# Minibinder variants against an InsJ-like helix-turn-helix protein

The binder covers a patch of the target where helices present alanine, leucine and isoleucine side chains, flanked by a loop carrying an aspartate and a longer loop rich in arginine, glycine and proline. The target is an insertion element IS150 protein InsJ-like helix-turn-helix domain-containing protein from Actinomycetes.

Target sequence: MELTSQERAELQALVYSPDVVATVATRARIVLWHAEGRQKKDVAALAGVSRPTVDLWLNRYVTQGIAGLLDRPRGAGREQVPCPGRKLGR

Starting binder: PSVPELSTRLLAHYIVAKVYFAIAIAELEEMGVDPKALERFRGKVEAFVKKSRSRIEEPGPSPARLEYQLREMKRSARELTEMFERLAQ

Predicted complex (target, then binder):
């Protein structure tokens, strides 16, 4: 998986910002670790998830970009993804 | 907070908001909301994205400047989220 410098910077911001919920940060970490050349089994171990879960997030990122790492506004509830101007702004 | 920390927070809020509003626009299109209301919302999202990019690209910002920019980005995003929620009812 090859990332542009902009894509890498965006994923890194999601990982390192203290305002991003842990689930989204972990999904971003999965993508970054795989893009660094780590095997999926090692990514799963680092993230504390199963190999199929790693495959899920990598596929969603490949098909949908960062949108694939977030939950939908109406379907997922705003608490699972940082809602702009809400929990992050408190 | 340091300039790198505040800059990372500003970028993260921008990325999440941009993606969130792109999804929101797609949802409103699928629902078939009033085309004029949808185009007005789309215009406001475009303005938010342009302003936010300008904030992130500002050279040499102070910590106080970044704190102000982060607060304003969050306020603007909250207003747009509320507008989306009203349109999605």

The 89-residue binder meets the target with its first and third helices. All structures and binding outcomes here come from computational prediction, with nothing measured. Each design is made from and compared with the reference, the best design so far, which is initially the starting binder.

## 1. A12Y

With A12Y in helix 1, the design is predicted to bind far more weakly. Binder Ala12 sits against target Ala13, whereas the tyrosine reaches target Leu14, Ser17, Asp19 and Val20. The binder moves, and its Ile15 and Val19 both lose target Ile66. The ring probably needs more room than this close approach allows, so alanine stays.

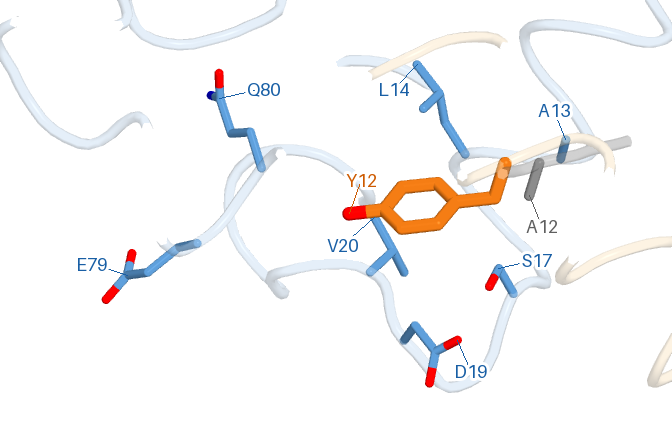
A12Y near target Ala13, Leu14, Ser17, Asp19 and Val20, with the old side chain gray, the new one orange and target residues blue. Here and below, any dashes link polar atoms that lie close in one sampled model; only those that persist from model to model count as bonds in the text.

## 2. R9Q

R9Q, also in helix 1, makes the design far less likely to bind, by the model. Binder Arg9 lies against target Pro18 and forms a salt bridge with target Asp19. Neutral glutamine keeps only the proline contact. Binder Lys74 now pairs with the aspartate, but apparently cannot make up for the arginine. The edit is dropped.

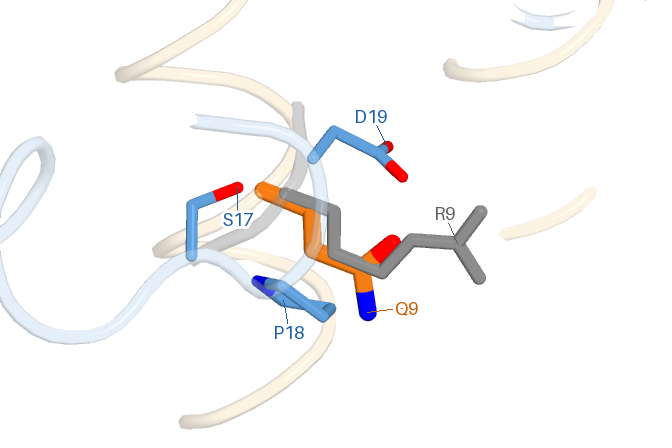
R9Q beside target Ser17, Pro18 and Asp19.

## 3. A17Y

A17Y leaves predicted binding about the same. Binder Ala17, in helix 1, rests on target Pro84, while tyrosine only grazes that proline and target Leu88. The added bulk seems to be tolerated without finding a useful surface, and the reference stands.

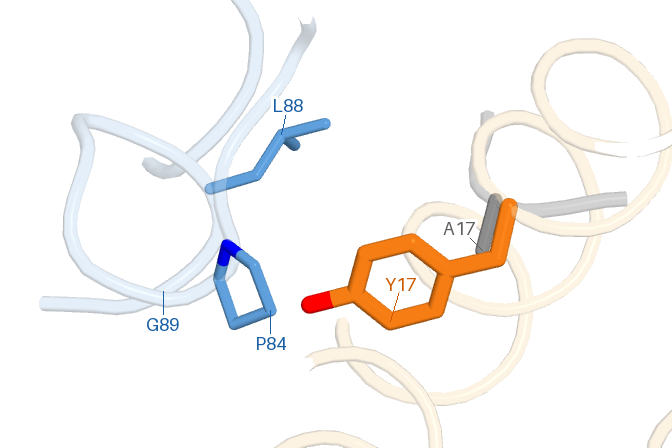
A17Y with target Pro84, Leu88 and Gly89.

## 4. T81K

The T81K design is about as likely to bind as the reference, by the model. Binder Thr81, in helix 3, lightly brushes target Cys83 and Pro84, and lysine finds no lasting partner. The binder settles differently, bringing its Val16 onto target Leu70 with no net benefit. Threonine is retained.

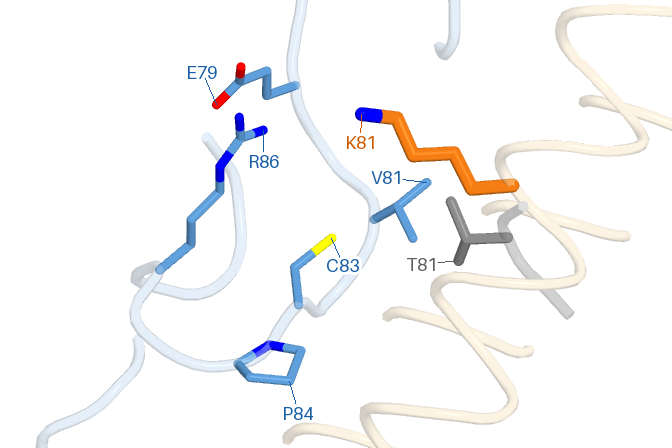
T81K near target Val81, Cys83, Pro84 and Arg86.

## 5. A77L

Predicted binding is essentially unchanged by A77L in helix 3. Binder Ala77 touches target Pro84, whereas leucine makes no consistent contact with the target. This suggests that the alanine's contact contributes little. The edit is not carried forward.

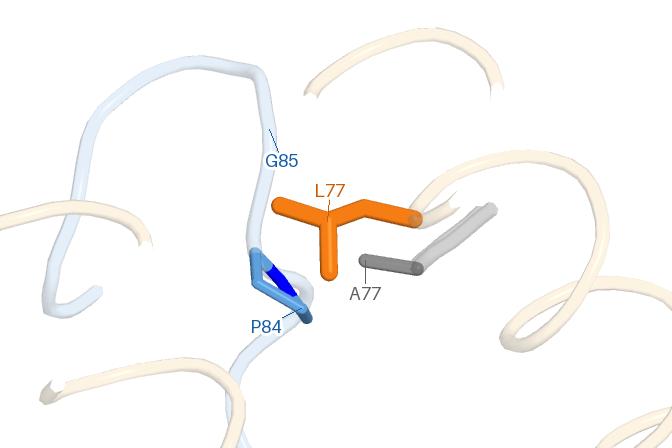
A77L alongside target Pro84 and Gly85.

## 6. A26E

With A26E in helix 1, the design is predicted to bind more tightly. Binder Ala26 has no regular partner, and the longer glutamate just reaches target Arg72. Attraction between an acid and this arginine-rich loop is a plausible reason, although so faint a contact does not establish it. This design becomes the reference.

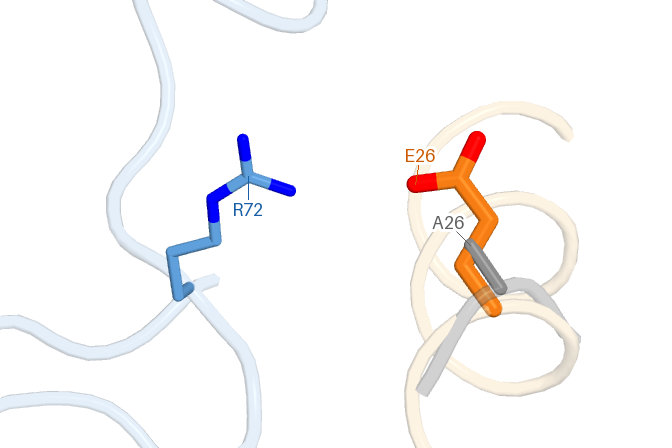
A26E and target Arg72.

## 7. R9H and I15L

Together, R9H and I15L in helix 1 give a design predicted to bind far more weakly. Binder His9 touches target Ser17 and Pro18 but lacks the arginine's salt bridge to target Asp19. Binder Leu15 keeps the isoleucine's contact with target Glu10 and loses target Ile66. Binder Thr8 and Val19 also part from target Ser17 and Ile66, respectively.

The edits are not separated here, but histidine is mostly uncharged, and the parallel with R9Q points to the missing charge pair. The reference stays as it is.

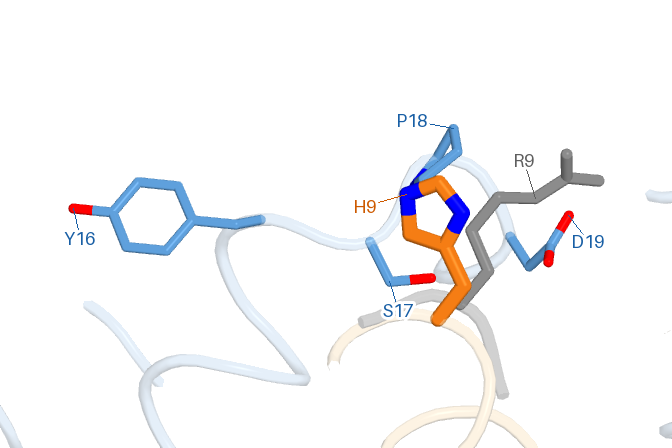
R9H with target Tyr16, Ser17, Pro18 and Asp19.

## 8. F84Y

By the model, F84Y in helix 3 makes binding neither more nor less likely. Binder Phe84 lies against target Pro73 and Arg74. Tyrosine keeps the proline contact and hydrogen-bonds to the arginine's backbone, while binder Phe21 loses target Pro84. Gains and losses may cancel, and phenylalanine remains.

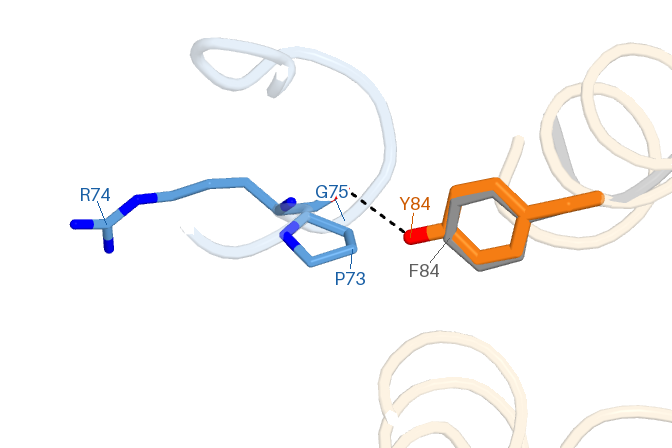
F84Y beside target Pro73, Arg74 and Gly75.

## 9. I23D

The I23D design is predicted to bind about as tightly as the reference. Binder Ile23, in helix 1, contacts target Arg72 and Pro73, and aspartate retains only the proline. Elsewhere, binder Glu27 forms a salt bridge with target Arg78, binder Met31 meets target Gly75, and the backbones of binder Ala88 and target Ala76 share a hydrogen bond. These additions may offset the lost nonpolar surface. The edit is set aside.

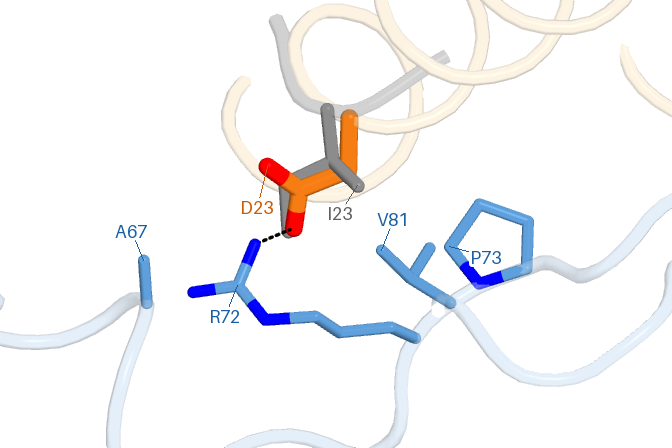
I23D among target Ala67, Arg72, Pro73 and Val81.

## 10. A24I

A24I in helix 1 has little effect on predicted binding. Binder Ala24 skims target Pro73, and isoleucine instead skims target Val81. Binder Tyr20 and Phe84 lose target Pro73, and binder Phe21 loses target Pro84. The contacts do not explain why these losses cost so little. The reference is unchanged.

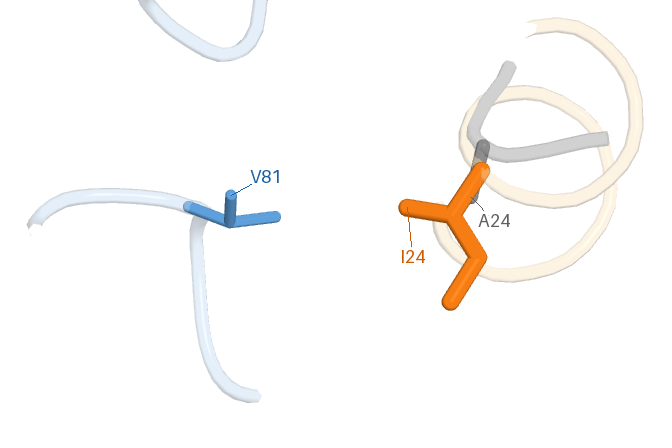
A24I near target Val81.

## 11. A17V and Y20M

Combining A17V and Y20M in helix 1 makes binding less likely, by the model. Binder Val17 touches target Pro84, as alanine does. Binder Tyr20 spans target Pro73 and the stretch from Val81 to Pro84, whereas methionine meets target Leu70 and Pro82. The binder repositions, and its losses include the hydrogen bond from its His13 to target Asp19.

Since binder position 17 tolerates even tyrosine, removing the broad ring at position 20 is the likelier cause, though neither edit is tested alone. Both are dropped.

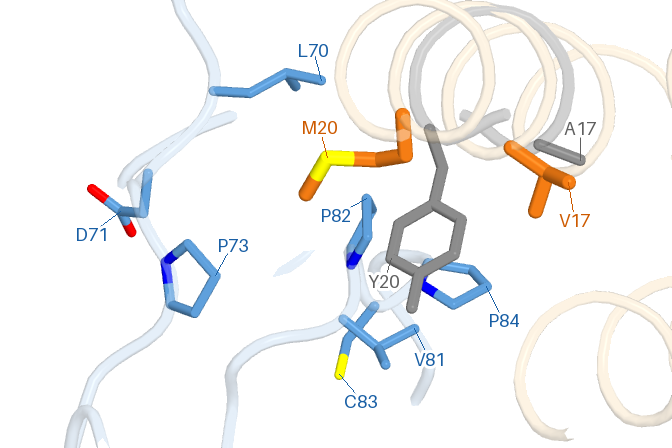
Y20M and A17V with target Leu70, Pro73 and Val81 through Pro84.

## 12. L11F

L11F in helix 1 makes binding more likely, by the model. Binder Leu11 contacts only target Ala13, while phenylalanine extends across target Ala9, Glu10 and Ala13. The flat ring probably covers this helical surface more fully.

The binder also moves, bringing its Ile23, Ala24 and Met31 onto target Ala67, Pro73 and Arg74, respectively. Binder Ala17 and Tyr20 give up target Pro84, and binder His13 loses its hydrogen bond to target Asp19. This design is the new reference.

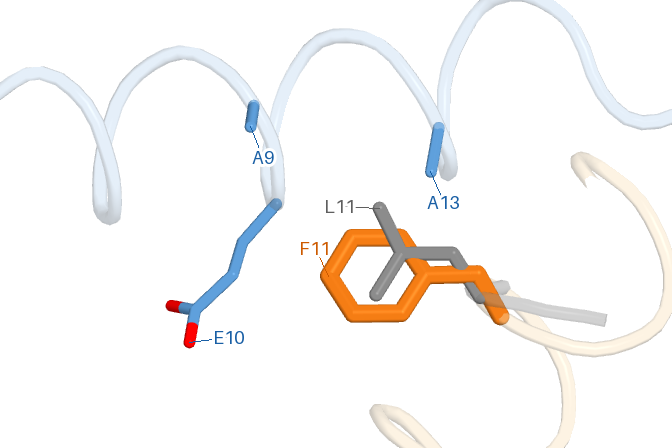
L11F against target Ala9, Glu10 and Ala13.

## 13. T8Y

The T8Y design is predicted to bind more weakly. Binder Thr8, early in helix 1, nestles among target Ala13, Tyr16 and Ser17, but the new ring reaches only target Tyr16. Binder Tyr20 regains target Pro84, while binder Glu85 loses its salt bridge to target Arg78. A compact side chain seems to fit this spot better, and threonine stays.

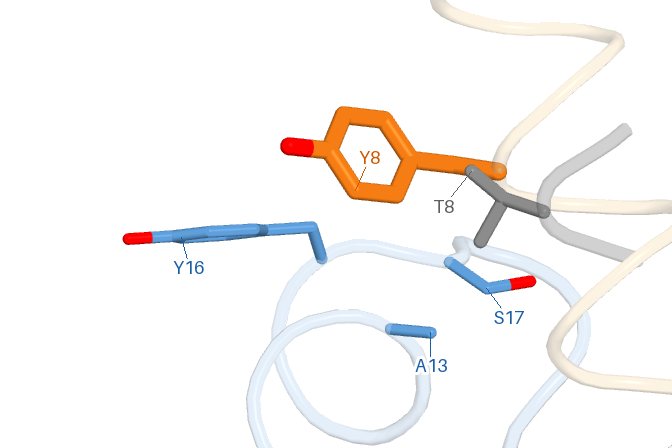
T8Y next to target Ala13, Tyr16 and Ser17.

## 14. V19A

V19A, midway along helix 1, yields a design predicted to bind more tightly. Binder Val19 contacts target Ile66, Ala67 and Leu70, and alanine keeps all but the leucine. Binder Arg9 gains close contact with target Asp19, while binder Ala24 leaves target Pro73 and binder Glu85 leaves target Arg78. A smaller side chain may let the helices sit together more easily, but the contacts alone do not explain the gain. The edit joins the reference.

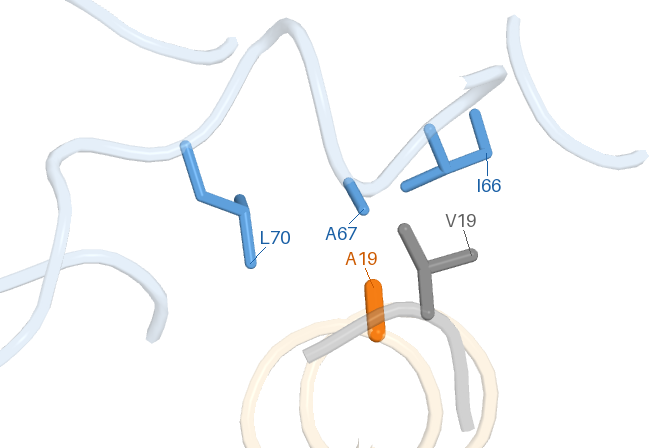
V19A facing target Ile66, Ala67 and Leu70.

## 15. I15L and I23L

With I15L and I23L in helix 1, the design is more likely to bind, by the model. Binder Leu15 adds target Leu14 to the isoleucine's contacts with target Glu10 and Ile66. Binder Leu23 meets target Ala67, Leu70 and Pro73, just as isoleucine does. As the binder adjusts, its Glu26 forms a salt bridge with target Arg72, and its Glu27 contacts target Arg78 and hydrogen-bonds to the backbone of target Gly75. Binder Phe11 loses target Ala9, and binder Arg9 lies less closely against target Asp19.

Leucine branches farther from the backbone than isoleucine, which may seat the helix better, but neither edit can be credited alone. I15L also appears in design 7, so its presence does not by itself decide the outcome. Both edits enter the reference.

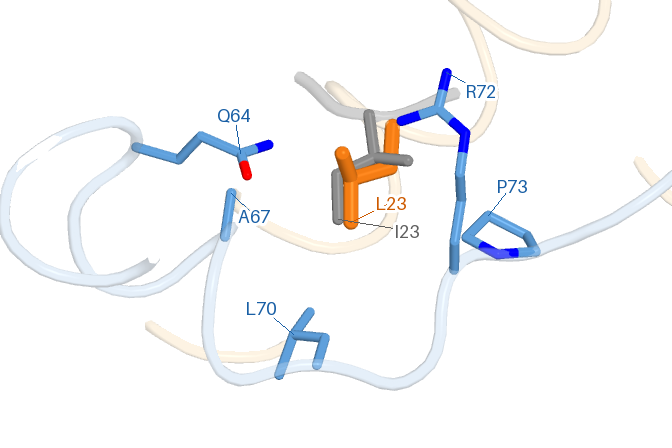
I23L with target Ala67, Leu70, Arg72 and Pro73.

## 16. V16M

Predicted binding holds about level with V16M in helix 1. Binder Val16 only grazes target Leu14, Val20 and Leu70, while methionine presses against them and reaches target Val24. Binder Glu30 meanwhile loses its salt bridge to target Arg72, possibly cancelling the benefit of fuller packing. Valine is kept.

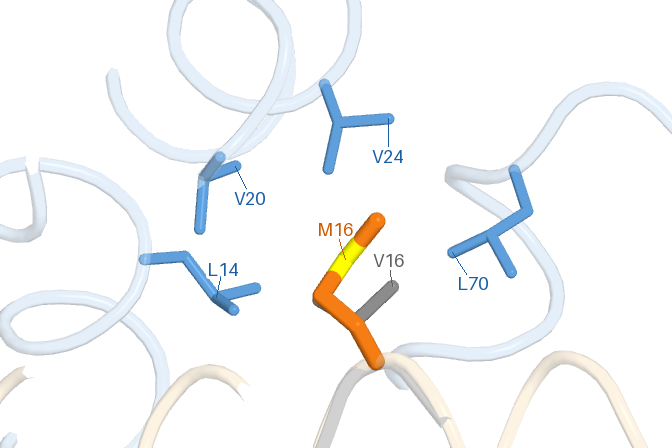
V16M among target Leu14, Val20, Val24 and Leu70.

## The final design

Design 15 is the best overall. It carries L11F, I15L, V19A, I23L and A26E, and is predicted to bind far more tightly than the starting binder, with a confidently modelled interface.

Final binder: PSVPELSTRLFAHYLVAKAYFALAIEELEEMGVDPKALERFRGKVEAFVKKSRSRIEEPGPSPARLEYQLREMKRSARELTEMFERLAQ

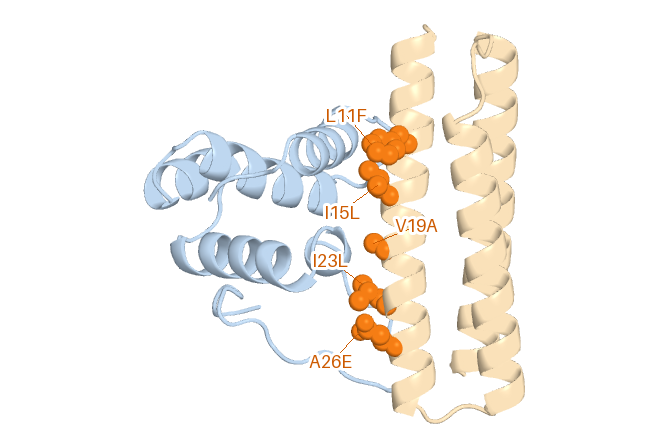
The final complex, with the target pale blue, the binder pale orange and side chains that differ from the start as orange spheres.

## What this target wants from a binder

The predictions favor an interface carried mainly by binder helix 1. Against the target's helices, they favor a compact Thr8, an aromatic Phe11, small alanines at binder positions 12 and 19, and the pair of leucines at 15 and 23, although position 23 also tolerates aspartate in an earlier reference. Binder Tyr20 and Phe84 place rings against target Pro73.

Complementary charges flank this core. Binder Arg9 and Lys74 pair with target Asp19, while binder Glu26, Glu27 and Glu30 engage the cluster of target Arg72, Arg74 and Arg78.

The predictions argue against bulky rings at binder positions 8 and 12, against losing the arginine at 9 and, less certainly, against removing the ring at 20. The larger side chains tried at binder positions 16, 17, 24, 77 and 81 bring no predicted gain.